A histidine on one of the helices of Rhodococcus chorismate mutase lay where the two chains of an antibody Fv met this target. Around it were a short loop, several arginines and a largely hydrophobic helical face.

Target sequence: MTAVAEPGTTDSELPRLRADIDGLDAELLAVVRRRIALERRIGQLRVGTGAPRVTHAHDMSVIRRYAAELGEDGTALALVLLRLR

Starting Fv: VH: EVQLVESGGGLVQPGGSLRLSCAASGFDKDSILTNWVRQAPGKGLEWVGQIIFFKDLYTTHYAESVKGRFTISRDDSKNSLYLQMNSLKTEDTAVYYCARGDIYGSGGFEYWGQGTTVTVSS VL: DIVMTQTPLSLSVTPGQPASISCKSSQSLLYSDGYTFFNWVLQKPGQSPQRLIYEVSNRDSGVPDRFSGSGSGTDFTLKISRVEAEDVGVYYCMQGFDDPTFGQGTKLEIK

Co-folded model of the target and the binder:
């Protein structure tokens, strides 16, 4: 009695990888929405104490972090995220 | 040679409007972080606002004293930034500088223009 | 706004003598990523401002090594080991942690 041949061909792998990407995109969008909510809440709290809504040091830190990981595309992504709040 | 040149200053009555320009040249990339800073006669320096832009994405921030009255915009075709000043008051009288910061730096302004003078009086 | 307090507001120095300017911020300028958002700016007579020192202690290109910056958190110092005639002007500290603010300025003169 012999074992069944190894599953997984290129045809079956491609749909599975696309489904995995769809799942990751759902997670990414959920995290982005939560990030927007946190940034808006932080801004509200700062305004409530008489501080400016935006902390420049925080924004520049976000930009540096994303640029360090993703280069110039990271800078663009960070600016989109900061703009969304 | 890296250069920032402001223009558009002049005499204007209270309640009037004026548009300043900041022309940049000699930079390897578009100005990413540009600030407007003003200096009233015989006084110190006061930040007015900033624009951060990259690849057609941008955000602006303003000092509370000018929010709602001043607007920073850009014209990519001319590598120029503008400061639109509306509802001008006598306390807006100052020399106006544009200054370039480093988006990856510590919030300082590495390059400054020569300034343009705005006088708001009756 | 973060208040930047400079002392002294005026300095008259014999050429060749040292000078020291202090700046205190109303809150820490150190962010959790390790950057300190503090800089020194010089405005020479009749000129526009120019950055002198960035991030506490780094001299800009062309700034002589007789200029040095130090400090941390809320307390910062600019020192000139030997003042020269070309050093006259108004020195401003500035923070970029929040909406940028400047100290009142320290006017340096030669006596």
């Amino acid at each position: 009695m012999t074992a069944v041949a190894e599953p997984g061909t290129t045809d079956s792998e491609l749909p599975r990888l696309r489904a995995d990407i769809d799942g990751l995109d759902a997670e990414l969008l959920a995290v982005v929405r939560r990030r927007i909510a946190l940034e808006r809440r932080i801004g509200q709290l700062r305004v409530g104490t008489g501080a400016p809504r935006v902390t420049h040091a925080h924004d520049m830190s976000v930009i540096r972090r994303y640029a360090a990981e993703l280069g110039e595309d990271g800078t663009a992504l960070a600016l989109v995220l900061l703009r969304l709040r | 040679e890296v250069q920032l040149v402001e223009s558009g200053g002049g005499l204007v009555q209270p309640g009037g409007s004026l548009r300043l320009s900041c022309a940049a040249s000699g930079f390897d990339k578009d100005s990413i972080l540009t600030n407007w800073v003003r200096q009233a006669p015989g006084k110190g320096l006061e930040w007015v606002g900033q624009i951060i832009f990259f690849k057609d994405l941008y955000t602006t921030h303003y000092a509370e004293s000018v929010k709602g009255r001043f607007t920073i915009s850009r014209d990519d075709s001319k590598n120029s930034l503008y400061l639109q000043m509306n509802s001008l008051k006598t306390e807006d009288t100052a020399v106006y500088y544009c200054a370039r910061g480093d988006i990856y730096g510590s919030g300082g302004f590495e390059y400054w223009g020569q300034g343009t003078t705005v006088t708001v009086s009756s | 706004d973060i208040v930047m307090t400079q002392t002294p507001l005026s300095l008259s120095v014999t050429p060749g003598q040292p000078a020291s300017i202090s700046c205190k911020s109303s809150q820490s300028l150190l962010y959790s990523d390790g950057y300190t958002f503090f800089n020194w700016v010089l405005q020479k007579p009749g000129q526009s401002p120019q950055r002198l020192i960035y991030e506490v202690s780094n001299r800009d290109s062309g700034v002589p090594d007789r200029f040095s910056g130090s400090g941390s958190g809320t307390d910062f110092t600019l020192k000139i080991s030997r003042v020269e005639a070309e050093d006259v002007g108004v020195y401003y500290c500035m923070q970029g942690f929040d909406d940028p603010t400047f100290g009142q300025g320290t006017k340096l003169e030669i006596k």

Every structure and outcome here came from computation, and none was measured at the bench. Antibody residues are marked HC (heavy chain) or LC (light chain) and numbered sequentially along each chain, while unmarked residues belong to the target.

At the start, the light-chain loops covered the stretch around His56, CDR-H3 reached Ile63 and Arg64, and CDR-H2 lay along the face from Glu72 to Arg83. Each trial was built on, and compared with, the best design so far, called the template.

Trial 1 combined HC Tyr58Gly with LC Asp99Ser, and the prediction was that binding stayed about the same. HC position 58 only grazed Arg83, with or without its ring. LC Asp99 had rested on Pro52 and hydrogen-bonded to His56, whereas serine merely brushed both. Neither original side chain appeared essential, and the template was unchanged.

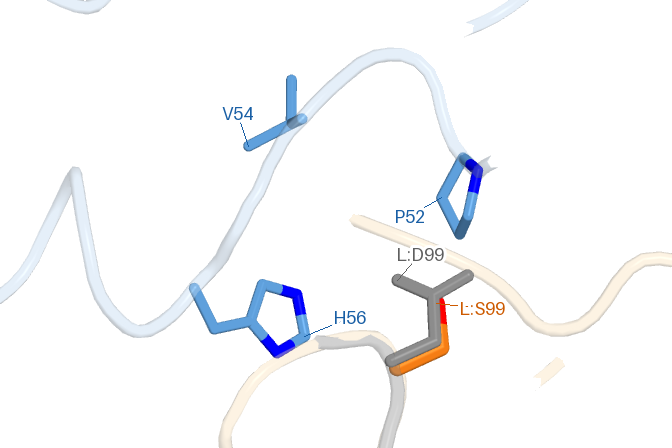
LC Asp99Ser beside Pro52, Val54 and His56, with the old side chain in gray, the new one in orange and target residues in blue. Each close-up shows one of several predicted models, with close polar atoms joined by dashes; the text counts only contacts that most of the models share.

In trial 2, with HC Phe54Trp and LC Phe97Leu, the modelled interaction lost strength against the template. HC Phe54 had covered Glu72, Thr75, Ala76 and Leu79. The bulkier tryptophan missed Leu79, and the salt bridge from HC Lys55 to Glu72 disappeared. LC Leu97 preserved the backbone hydrogen bonds to His56 and Ala57 but gave up Thr55. Either mutation could have been responsible.

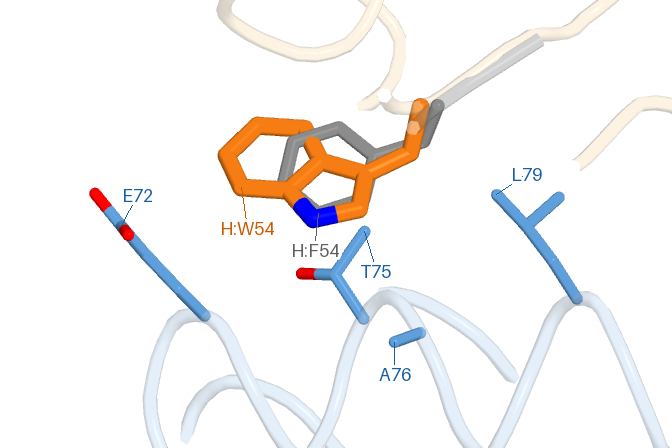
HC Phe54Trp with Glu72, Thr75, Ala76 and Leu79.

Trial 3 introduced LC Gly96Leu, and the predicted grip on the target tightened. Glycine had hardly reached His56 or Ala57, while leucine packed against the His56 ring, probably filling an empty space. HC Ile52, HC Leu57 and HC Thr59 also gained contacts with Ile63, Leu79 and Leu82, respectively. This variant became the template.

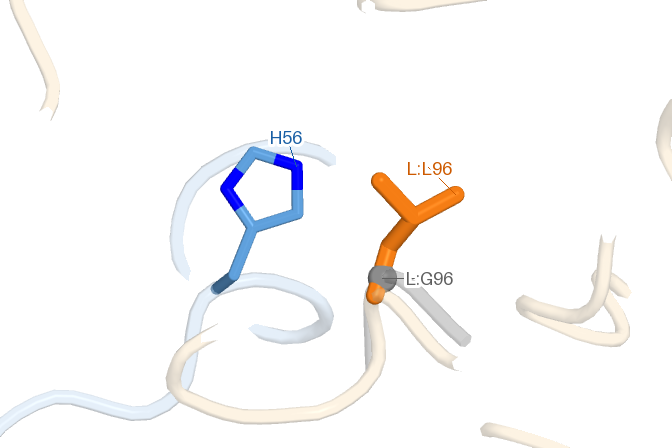
LC Gly96Leu next to His56.

With HC Ile103Met and LC Tyr31Thr swapped in for trial 4, the Fv ended up a far weaker predicted binder. HC position 103 touched the target only lightly in both template and variant. LC Tyr31, however, had lain across Ala57, His58 and Ser61 and hydrogen-bonded to His58, and the short threonine could only skim Ala57 and Ser61. The missing ring was the likelier cause, although the pairing left that unproven.

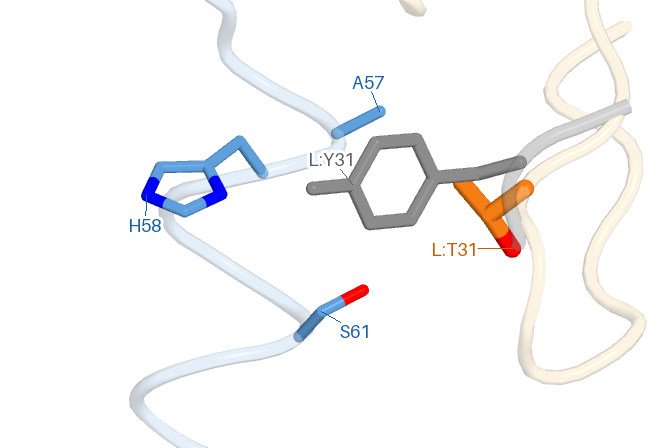
LC Tyr31Thr with Ala57, His58 and Ser61.

Trial 5 paired HC Ile103Asn with LC Phe97Leu, and computed affinity declined relative to the template. The polar asparagine held no lasting contact where isoleucine had brushed Met60, Ile63 and Thr75, and neighboring HC Tyr104 lost Ala67. LC Leu97 again failed to cover Thr55. Both may have contributed.

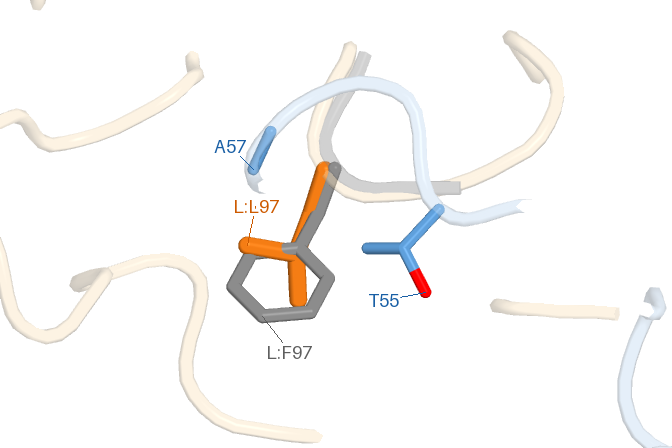
LC Phe97Leu beside Thr55 and Ala57.

For trial 6, HC Ile52Asn with LC Phe97Leu, the prediction was much weaker binding. The complex could not be modelled reliably, so there were no new contacts to inspect. HC Ile52 had sat against Ile63 and Leu79, and an amide would plausibly suit that greasy patch poorly, but its effect could not be separated from losing the LC Phe97 ring.

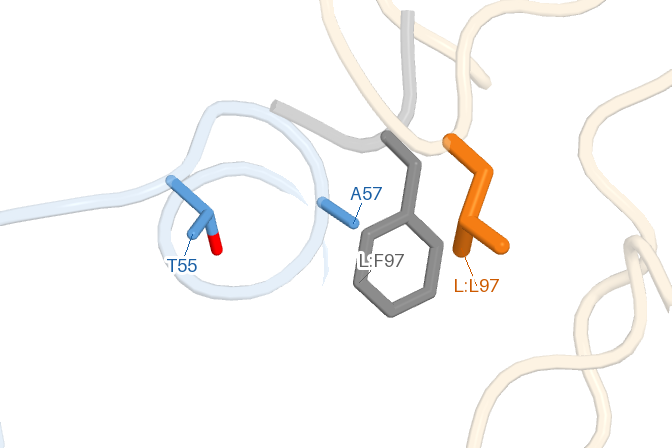
LC Phe97Leu with target residues Thr55 and Ala57.

In trial 7, the interaction made by the HC Ile103Leu variant kept roughly the predicted strength of the template. Leucine settled against Ile63, which isoleucine had only grazed. The closer contact brought no evident benefit, suggesting that either hydrophobic shape served in this part of CDR-H3. The template kept isoleucine.

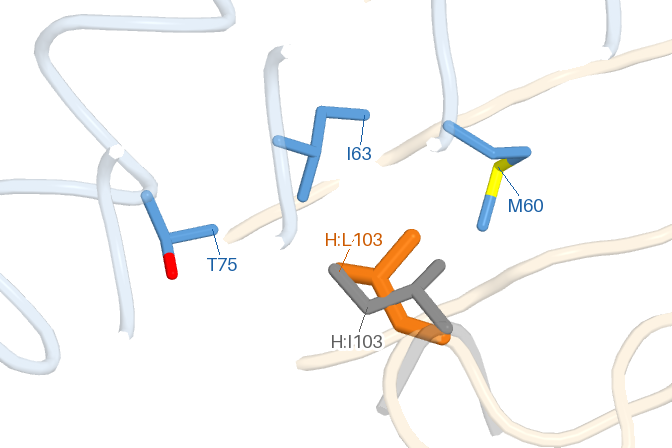
HC Ile103Leu with Met60, Ile63 and Thr75.

Trial 8 made LC Phe37Tyr, and the modelled grip tightened. This CDR-L1 ring still lay against His56 and Ala57, but exchanged its Met60 contact for a hydrogen bond to Arg64. HC Ser106 also gained a backbone hydrogen bond to His56. The added hydroxyl probably helped by giving the arginine a polar partner while preserving most of the aromatic packing. The mutation was carried forward.

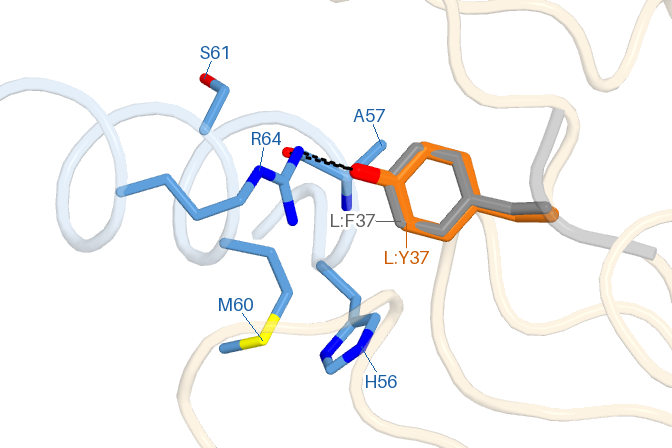
LC Phe37Tyr among His56, Ala57, Met60, Ser61 and Arg64.

Swapping in HC Phe53Ile and LC Phe97Tyr for trial 9 gave a stronger predicted binder. HC position 53 went from brushing Leu79 to having no consistent contact. LC Tyr97 reproduced the phenylalanine's packing on Thr55 and Ala57 and its backbone hydrogen bonds. The contacts did not explain the gain or show which mutation supplied it. Both entered the template.

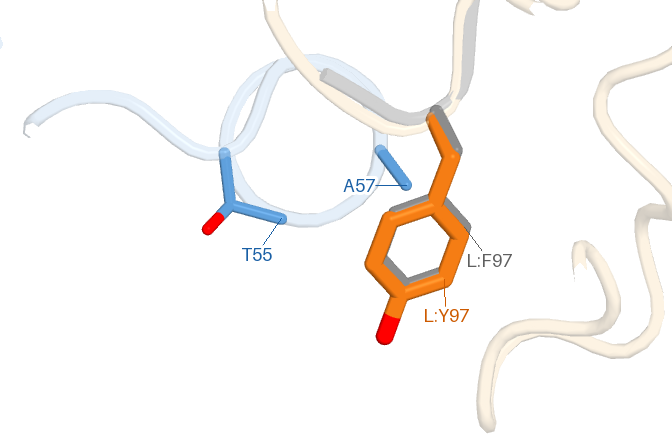
LC Phe97Tyr beside Thr55 and Ala57.

Trial 10 combined LC Tyr37Val with LC Tyr97Gln, and in silico affinity fell far below the template's. LC Val37 scarcely reached Ala57 and lost both the His56 packing and the Arg64 hydrogen bond. LC Gln97 held on to Ala57 but lost Thr55 and the backbone bond to His56. Removing two rings together apparently stripped much of the support from this central segment.

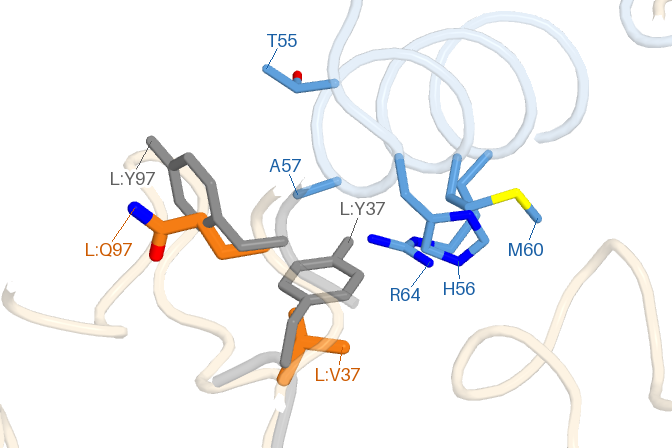
LC Tyr37Val and LC Tyr97Gln with Thr55, His56, Ala57, Met60 and Arg64.

In trial 11, HC Phe54Arg was predicted to weaken binding. Arginine formed a salt bridge with Glu72, but HC Lys55 lost its own, so one ion pair simply replaced another. Meanwhile, Leu79 lost contact with both HC position 54 and HC Leu57. As with tryptophan, uncovering that leucine was a plausible cost.

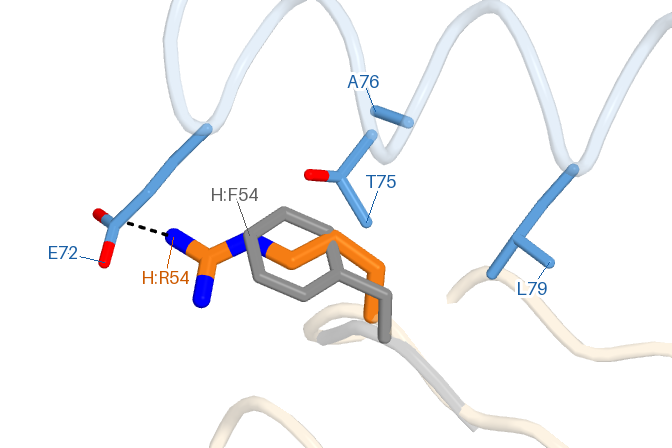
HC Phe54Arg with Glu72, Thr75, Ala76 and Leu79.

With HC Gly107Trp in trial 12, the computed interaction lost strength against the template. This CDR-H3 glycine had lain just within reach of His56 and Met60, yet tryptophan found no stable partner on the target. HC Leu33 came away from Met60, LC Tyr37 from His56, and HC Gly105 lost its backbone bond to Arg64. The large ring probably disturbed the surrounding loops.

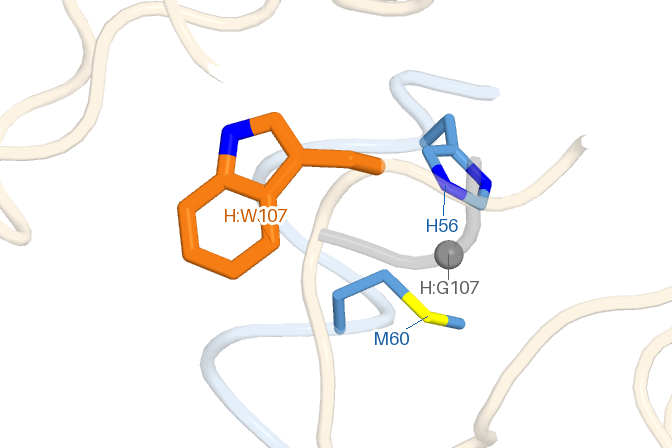
HC Gly107Trp near His56 and Met60.

Trial 13 tested LC Leu96Ser, and the predicted grip loosened. Serine, like the original glycine, made only glancing contact with His56 and Ala57, and LC Tyr37 also slipped off His56. Both small residues thus fared worse than leucine, supporting the idea that nonpolar bulk against the histidine mattered here.

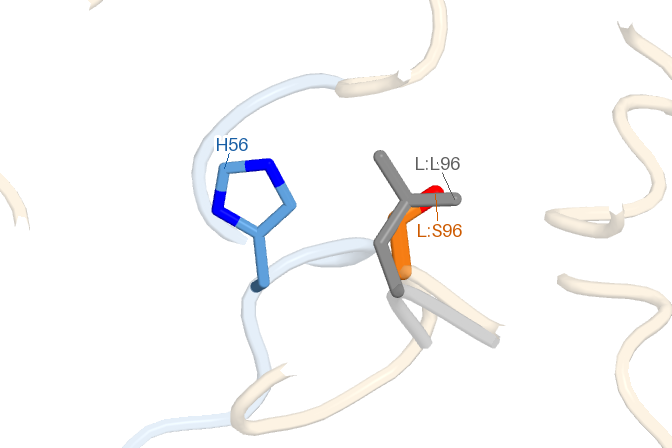
LC Leu96Ser next to His56.

With LC Tyr97Gly swapped in for trial 14, the Fv ended up a weaker binder in the model. The backbone hydrogen bonds survived, but the packing on Thr55 and Ala57 vanished, and LC Tyr31 lost its hold on His58 and Ser61. The CDR-L3 ring therefore seemed both to cover the target and to steady CDR-L1.

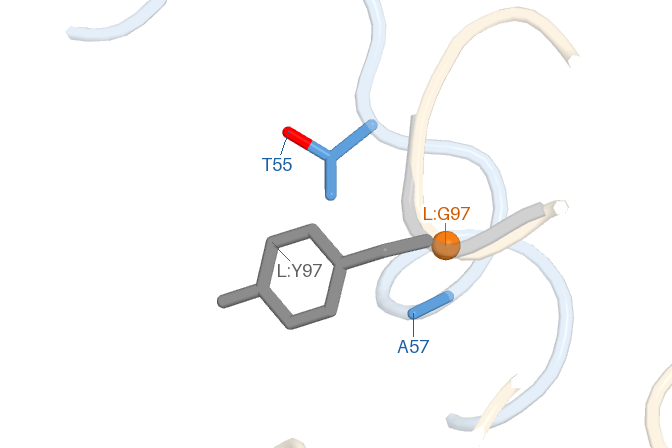
LC Tyr97Gly beside Thr55 and Ala57.

Trial 15 introduced LC Tyr35Leu, and computed affinity was on par with the template. Tyrosine had leaned on Arg64, which leucine only just reached. That packing appeared dispensable, perhaps because LC Asp33, LC Tyr37 and HC Gly105 already engaged the arginine. The template kept its tyrosine.

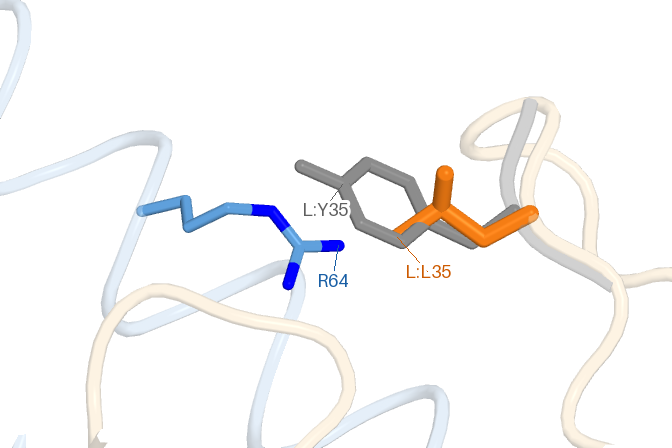
LC Tyr35Leu next to Arg64.

The best design was the trial 9 variant, carrying HC Phe53Ile, LC Phe37Tyr, LC Gly96Leu and LC Phe97Tyr. Its interface was modelled with confidence, and its predicted binding was far better than that of the starting Fv.

Final Fv: VH: EVQLVESGGGLVQPGGSLRLSCAASGFDKDSILTNWVRQAPGKGLEWVGQIIIFKDLYTTHYAESVKGRFTISRDDSKNSLYLQMNSLKTEDTAVYYCARGDIYGSGGFEYWGQGTTVTVSS VL: DIVMTQTPLSLSVTPGQPASISCKSSQSLLYSDGYTYFNWVLQKPGQSPQRLIYEVSNRDSGVPDRFSGSGSGTDFTLKISRVEAEDVGVYYCMQLYDDPTFGQGTKLEIK

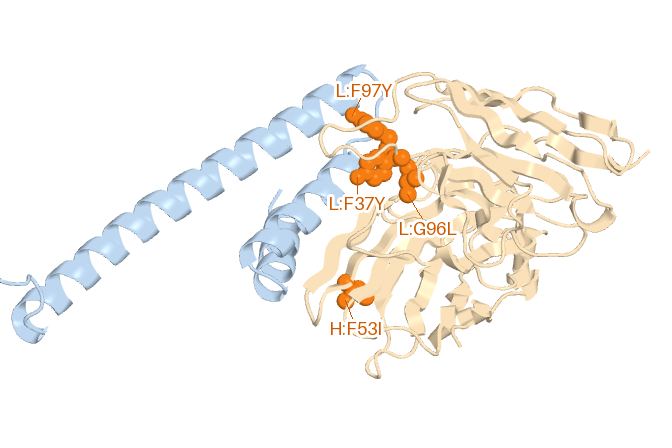
The whole final complex, with the target in pale blue, the binder in pale orange and side chains that differ from the start as orange spheres.

The predictions favored a binder that enclosed His56 and Ala57, using leucine at LC 96, an aromatic ring and backbone hydrogen bonds at LC 97, and a tyrosine at LC 37 that also bonded to Arg64. On the face around Leu79, they favored phenylalanine at HC 54. Isoleucine at HC 52 and tyrosine at LC 31 also looked important, though that evidence came only from paired mutations. HC 58, LC 35 and LC 99 tolerated the replacements tried, and HC 103 accepted leucine. The changes to avoid were shrinking the central light-chain side chains, crowding HC 107 with a large ring, and trading hydrophobic cover of Leu79 for a polar or charged group.